# A minibinder against a serine aminopeptidase S33 domain

The binder covered a patch of mixed character on a serine aminopeptidase S33 domain-containing protein from the Cyanobacteriota/Melainabacteria group. Nonpolar side chains from helices and loops lay among charged residues, beside a glycine-rich loop. All structures and changes in binding described here were computed, and none was measured.

Target sequence: MIEKSAIVYIIDGAGGSGFTPLVLKRALTGEPYEVKHFRWGTGYMRIINDLTNRENLLAKSKQLTSEITKYKKFNPNRKIYIVAKSAGTAVALNALADLPENCVHRVILMSPAVSPSYPLLNSLRAVRHDVVSFCSAADLLFLHVGTSIFGTADGIRGVSAGLKGFTRPDDDALSKQYSKLHEVHWEPSMMKLLHFGDHSGNSMPLFVKKYIVPLLLNDELATENELVNERQ

Starting binder, 87 residues: NEELKEEAKEMIEMFEEMLNDEDYSSEFEGDDDVSDLVISLASFFLPDSDSDDAKKLTKIIKKYPGKINPSQFIPFLKLIFLIKKLN

A model of the two together, with the target as the first chain:
């Protein structure tokens, strides 16, 4: 009987495939981690609706805030992690902006489908350790074409933060909070993990085991640089 | 190379679990055209005699016709070519 030490909230993309939550559940089997797949979309046939339905997205963000707040109240010593993918990153970032300072331990963003100009300040304030964002300039089908035509999940037409990363402010005071934001850009060496820079790459089991799981376990790796050193 | 062998087995197990599980399949609608394309690609690149993994994958995708959704297409394609490369 092992007492849980943490919870991982997983927010999949629009229309979600179930692949990402399953990979993470299997990879965390045997760890004292509770895994919670937070469902927010309306089904696969509704991918376009999920990307354009801002009312539903905002309502689900408020629901996530409420669930995390309640969890923290009843489990104040447990670490809270969020892993969000694609349009699910908008749900997670909106929810974080309404959470107390340092409420969540670490956030992992996989191919964020929000604009590079998404205002991260309040979301970053809610995170104790850091936000690690995985992005790829090669993710052209979904993060460039889709967001240019239908807009990002935060409603701005153009490329997404999952393609180009987030825009950092010039203001020194705001820049200090952005020190919690670490960006991992796809590179060709990741192809050996079946990550070809494509939208599914961050969810491939081998990539998850080598890049994502260490960030959740904390005892093994603390920064992007430590993850890169495993490659040598 | 050992890691890639484990990856292939892991993905086969995951796809079987996803396609067989009513809770997962009720959340994710399949697509007939995508499923037919995956079946065709697997039949062309992975004849039943190539390996146990090829036989298992082919059996799984044929057992669940129409259950593969478009977001699973690229992972299935990666798995087909991985099994082919390993054999």
């Amino acid at each position: 009987m092992i007492e849980k030490s943490a919870i991982v909230y997983i927010i999949d993309g629009a229309g979600g495939s179930g692949f990402t939550p399953l990979v993470l559940k299997r990879a965390l089997t045997g760890e004292p981690y509770e895994v919670k797949h937070f469902r927010w979309g309306t089904g696969y046939m509704r991918i376009i609706n999920d990307l354009t339905n801002r009312e539903n997205l905002l309502a689900k963000s408020k629901q996530l805030t409420s669930e995390i707040t309640k969890y923290k109240k009843f489990n104040p010593n447990r670490k809270i992690y969020i892993v969000a993918k694609s349009a699910g990153t908008a749900v997670a970032l909106n929810a974080l902006a309404d959470l107390p300072e340092n409420c969540v331990h670490r956030v992992i963003l996989m191919s964020p489908a929000v604009s590079p100009s998404y205002p991260l300040l309040n979301s970053l304030r809610a995170v104790r350790h850091d936000v690690v964002s995985f992005c790829s300039a090669a993710d052209l089908l979904f993060l460039h074409v889709g967001t240019s035509i239908f807009g990002t999940a935060d409603g701005i037409r153009g490329v997404s933060a999952g393609l180009k990363g987030f825009t950092r402010p010039d203001d020194d005071a705001l820049s200090k909070q952005y020190s919690k934001l670490h960006e991992v850009h796809w590179e060709p060496s990741m192809m050996k993990l079946l990550h070809f820079g494509d939208h599914s790459g961050n969810s491939m089991p081998l990539f998850v085991k080598k890049y994502i799981v260490p960030l959740l376990l904390n005892d093994e790796l603390a920064t992007e640089n430590e993850l890169v050193n495993e490659r040598q | 190379n050992e890691e890639l062998k484990e990856e292939a087995k892991e993905m086969i197990e995951m796809f079987e679990e996803m396609l067989n599980d009513e809770d997962y399949s009720s959340e994710f609608e399949g697509d007939d055209d995508v499923s037919d394309l995956v079946i065709s690609l697997a039949s062309f690149f992975l004849p039943d005699s190539d390996s146990d993994d090829a036989k298992k994958l082919t059996k799984i995708i044929k057992k669940y016709p129409g259950k593969i959704n478009p977001s699973q297409f690229i992972p299935f394609l990666k798995l087909i070519f991985l099994i082919k490369k390993l054999n």

The binder's helix 1 ran across target F19, L22, V23, R26, P205 and L206. Helix 2 and the following loop reached target G16 to G18, R39 and Y44, while helix 5 met F19 and the loop from L194 to S200.

## Helix 1 and the loop before helix 5

The E7M variant was predicted to bind about as well as the starting design. E7, in helix 1, lay against target L194, P205 and L206 and hydrogen-bonded to the L206 backbone. Methionine kept the packing without the bond, and binder L82 reached target L194, perhaps compensating. The swap was not kept.

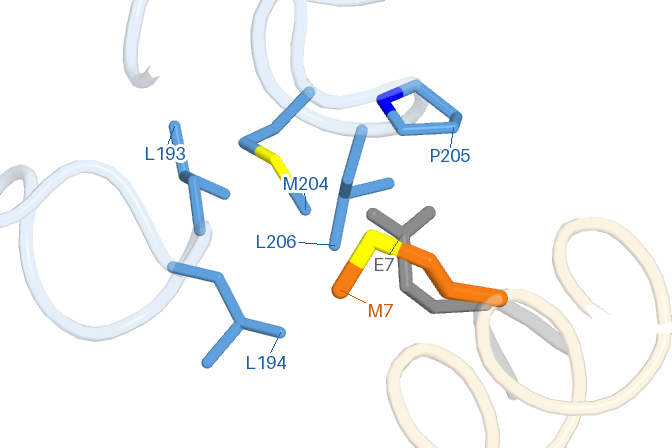
E7M near target L194, P205 and L206, with the old side chain gray, the new one orange and target residues blue. Each close-up shows one of several predicted models, with close polar atoms joined by dashes; the text counts only contacts that most of the models share.

For predicted binding, N69S was neutral and was not kept. This binder loop residue had only grazed target S17 and Y44, so there was probably little to lose. Serine made no lasting contact, though binder S71 settled against target S17.

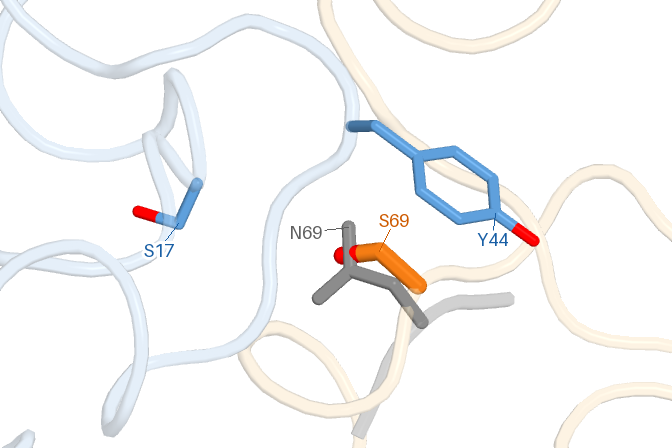
N69S with target S17 and Y44.

Mutant E13I+F15L+E17H had diminished predicted binding and was dropped. In helix 1, E13 and E17 had each formed a salt bridge with target R26, and both bridges disappeared. Binder H17 still met target L22, and L15 still met F19, but binder P75 and K78 lost target S200. Removing acids from around the arginine was a plausible cause, though no swap was tested alone.

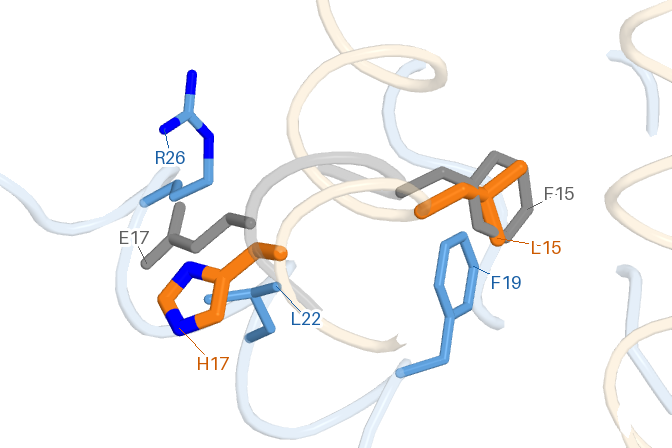
E17H and F15L with target F19, L22 and R26.

The E7D+E10A variant was expected to bind less tightly than the starting design and was also dropped. The shorter D7 touched only target L206, without the backbone hydrogen bond. A10 gave up the glutamate's salt bridge to target R26 and its contact with P205, and binder M14 lost target F19. Either shortened side chain could have been responsible.

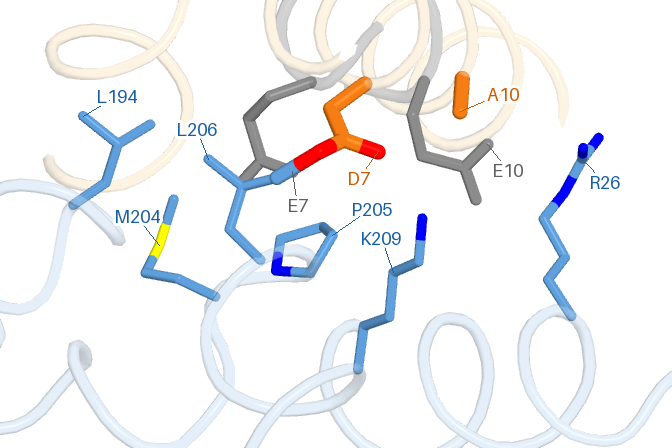
E7D and E10A with target R26, L194, P205 and L206.

For predicted binding, E7Y+F15Y+P75S was strongly detrimental and was discarded. Binder F15 and P75, the latter in helix 5, had both rested on target F19. Polar hydroxyls there, or a bulky ring at position 7, might have fitted poorly, but the complex could not be modelled reliably enough to say.

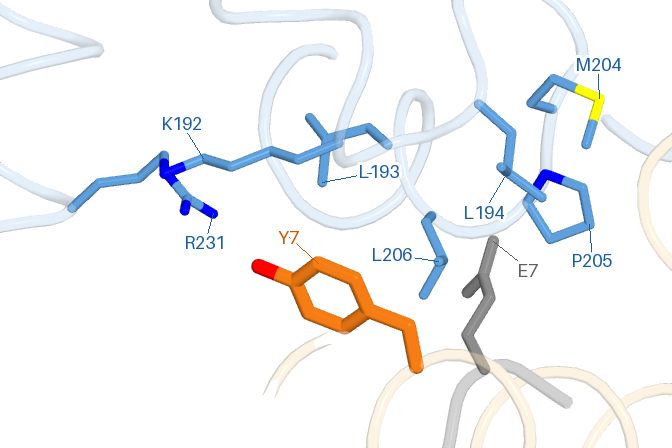
E7Y with target L194, M204, P205 and L206.

## The helix 1 face from F19 to L206

Mutant M14I showed enhanced predicted binding and became the best design so far. M14 sat mid-helix against target F19, L22, V23, R26 and P205, and isoleucine kept all but P205. The contacts alone did not explain the gain, but a stiffer, branched side chain may have suited this largely nonpolar site.

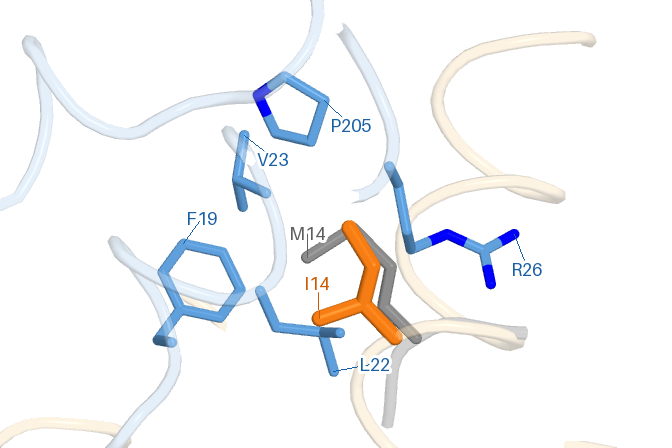
M14I with target F19, L22, V23, R26 and P205.

The E7M variant, now carrying I14, was predicted to bind less tightly than the best design so far and was dropped. As before, methionine lost the backbone hydrogen bond while binder L82 gained target L194. This time binder E10 also slipped off target P205, and E27 lost its packing against R39. The cost of this swap apparently depended on the surrounding design.

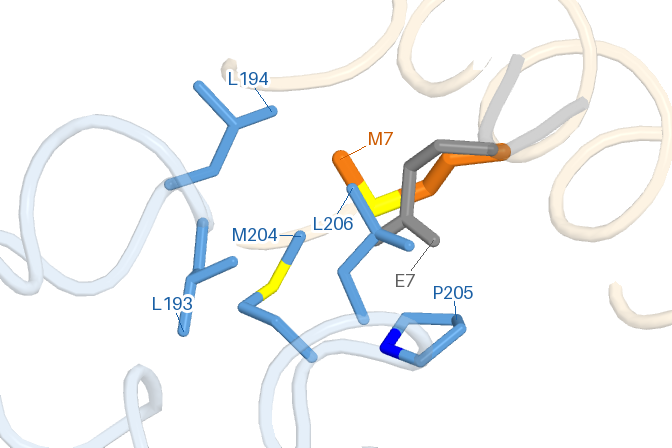
E7M with target L193, L194, M204, P205 and L206.

For predicted binding, E7Q+L37I+N69P was detrimental and was not kept. Q7 preserved the glutamate's packing and hydrogen bond, I37 in helix 3 stayed clear of the target, and P69 just brushed target Y44. Binder E27 and F28 lost packing against target R39 and S17, respectively. The missing charge or a shift in the binder's fold could have mattered, but the swaps were not separated.

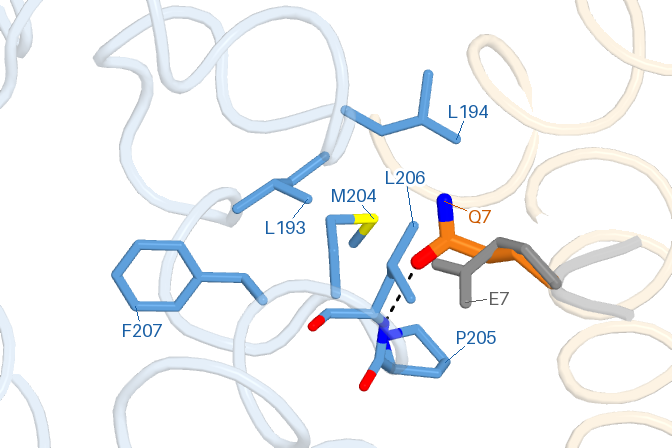
E7Q with target L194, P205, L206 and F207.

Mutant M18L+I61V had enhanced predicted binding, and both swaps were carried forward. In helix 1, L18 retained the methionine's contacts with target F19 and L22 and added G18. Position 61, in helix 4, was off the interface before and after. A snugger leucine was the more direct explanation, although an internal effect of V61 remained possible.

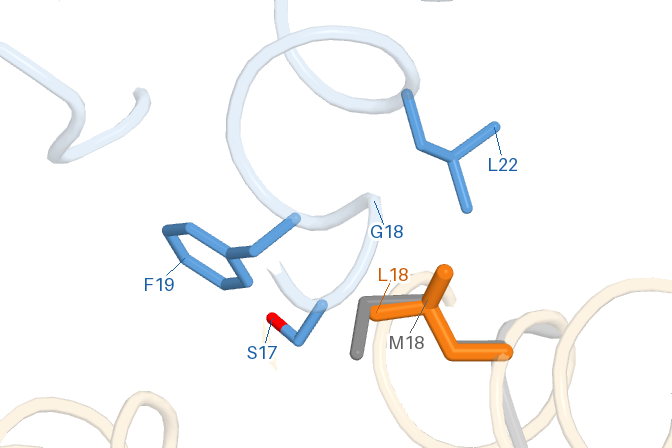
M18L with target S17, G18, F19 and L22.

## Helix 4 and the loop side of the interface

The K62H variant was expected to bind as well as the best design so far and was not adopted. Neither side chain engaged the target from this helix 4 position, consistent with the lack of effect.

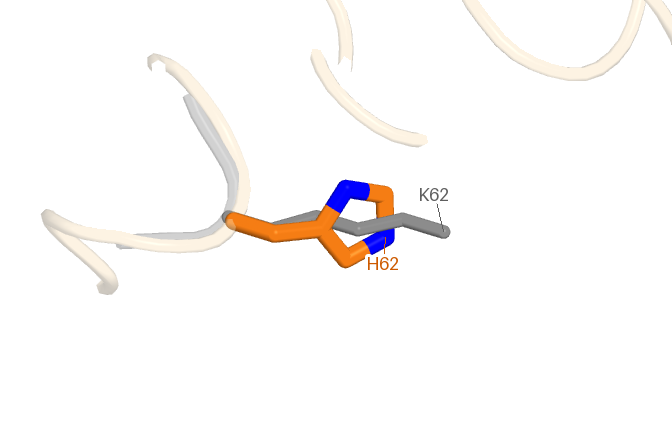
K62H, with no target residue close enough to be drawn.

For predicted binding, F28V+D31S+Q72L was beneficial, and this mutant became the best design so far. In the binder's loop, the smaller V28 released target G16 but kept S17, while position 31 made no lasting contact. In helix 5, L72 kept the glutamine's contact with target S17 and added F19. Binder I14 regained target P205, D23 formed a salt bridge with R39, and Y24 left G18. More nonpolar cover for F19 may have helped, but the credit belonged to the set.

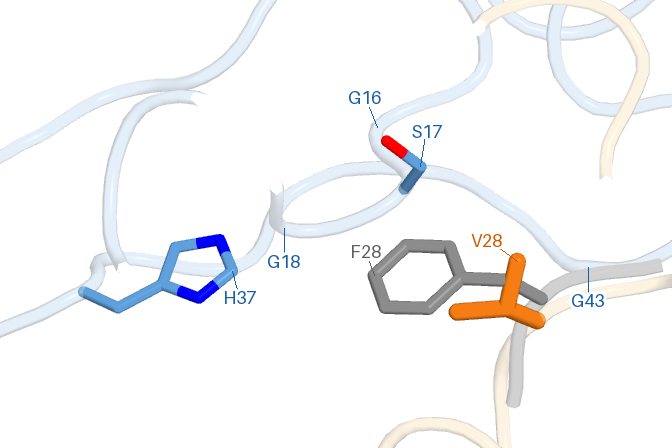
F28V with target G16, S17 and G18.

Mutant D23Q+D32P+I74M preserved predicted binding and was not kept. In helix 2, Q23 traded the salt bridge with target R39 for simple packing. P32 in helix 3 and S31 reached target Y44, and M74 in helix 5 reached F142, while binder V28 lost target S17. The added peripheral contacts brought no net gain.

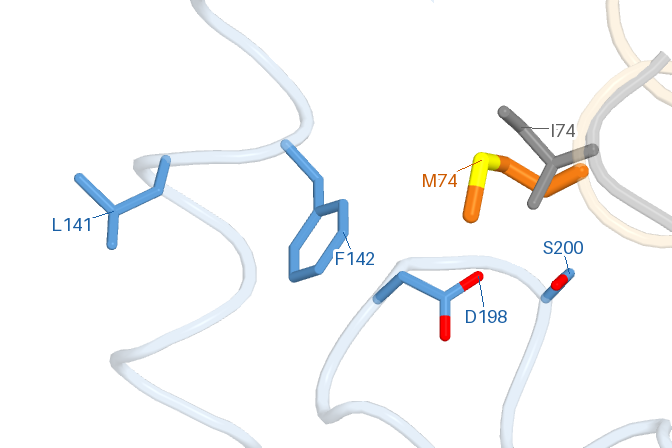
I74M with target L141, F142, D198 and S200.

The D23Q variant alone was also predicted to match the best design so far, which stayed unchanged. Glutamine lay against target R39 and hydrogen-bonded to it, suggesting that this site did not require a charged partner.

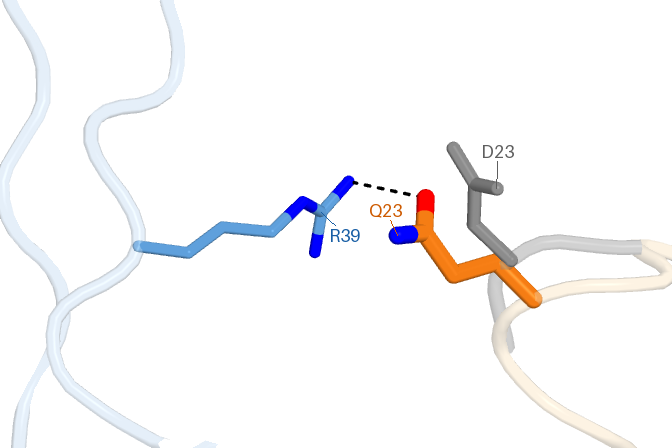
D23Q with target R39.

## Helix 5 and the charged residues of helices 1 and 2

For predicted binding, E7M+P75I was strongly detrimental and was discarded. M7 again lacked the backbone hydrogen bond, while I75 touched target F19 and S200 just as proline had. Binder E10 and I14 both lost target P205, and V28 lost S17. The drop exceeded those seen with E7M alone, hinting that proline helped seat helix 5, though the backgrounds differed.

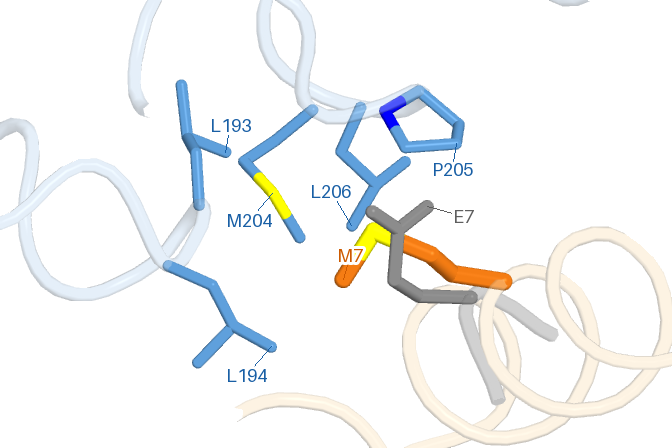
E7M with target L194, M204, P205 and L206.

Mutant E10D+E27R+E29L left predicted binding about the same and was not adopted. D10 lost target P205 but kept the salt bridge to R26 and added one to K209. In helix 2, R27 put a positive charge near target R39, and L29 in the following loop lost target Y44. Gains and losses may have cancelled, or these edge contacts may have mattered little.

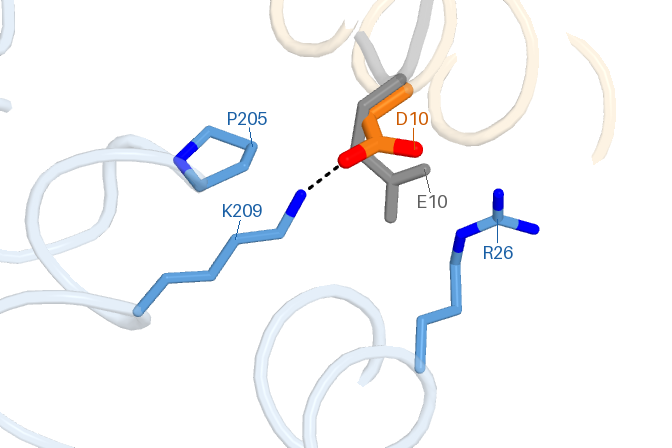
E10D with target R26, P205 and K209.

The E3S+E7R variant was expected to bind far less tightly than the best design so far and was discarded. Near the start of helix 1, S3 lost the glutamate's salt bridge to target K210 and its contact with L206. R7 still touched L206 but lost L194, P205 and the hydrogen bond, and it sat close to target K209. Lost attraction and new repulsion at these lysines probably both contributed.

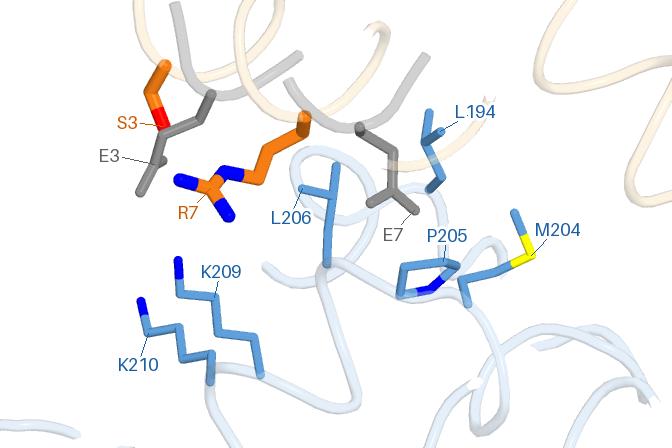
E7R and E3S with target L194, P205, L206, K209 and K210.

## The interface as a whole

The best design overall carried M14I+M18L+F28V+D31S+I61V+Q72L. Its predicted binding was far better than that of the starting design, and its interface was modelled with confidence.

Final binder: NEELKEEAKEMIEIFEELLNDEDYSSEVEGSDDVSDLVISLASFFLPDSDSDDAKKLTKIVKKYPGKINPSLFIPFLKLIFLIKKLN

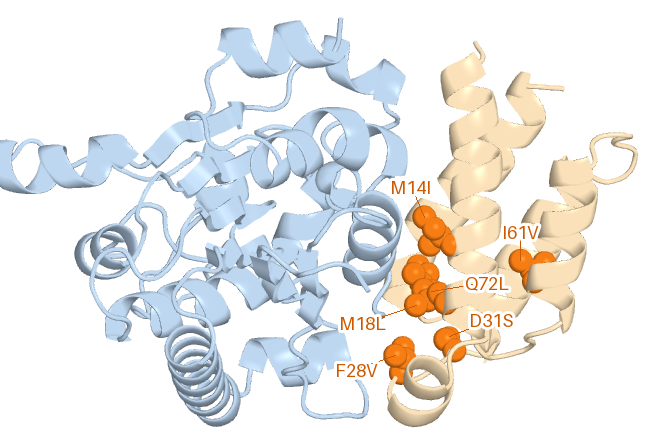
The final complex, with the target pale blue, the binder pale orange and side chains that differ from the start as orange spheres.

The predictions favored a nonpolar center over target F19, L22 and V23, with branched aliphatic side chains at binder positions 14, 18 and 72 alongside F15 and P75. Of these, only I14 was tested alone. Binder M11 against target M204 and P205, and K78 bridging to target D198, were never varied.

Around that center, the predictions favored acids at binder positions 10, 13 and 17 facing target R26, and at position 3 facing K210. No replacement improved on glutamate at position 7, which combined packing with a hydrogen bond to the target's L206 backbone. Positions 23 and 62 tolerated a change of charge, and 69 accepted serine. The changes to avoid, judging mostly from combined swaps, were stripping acids from helix 1, placing a positive charge near target K209, and replacing P75.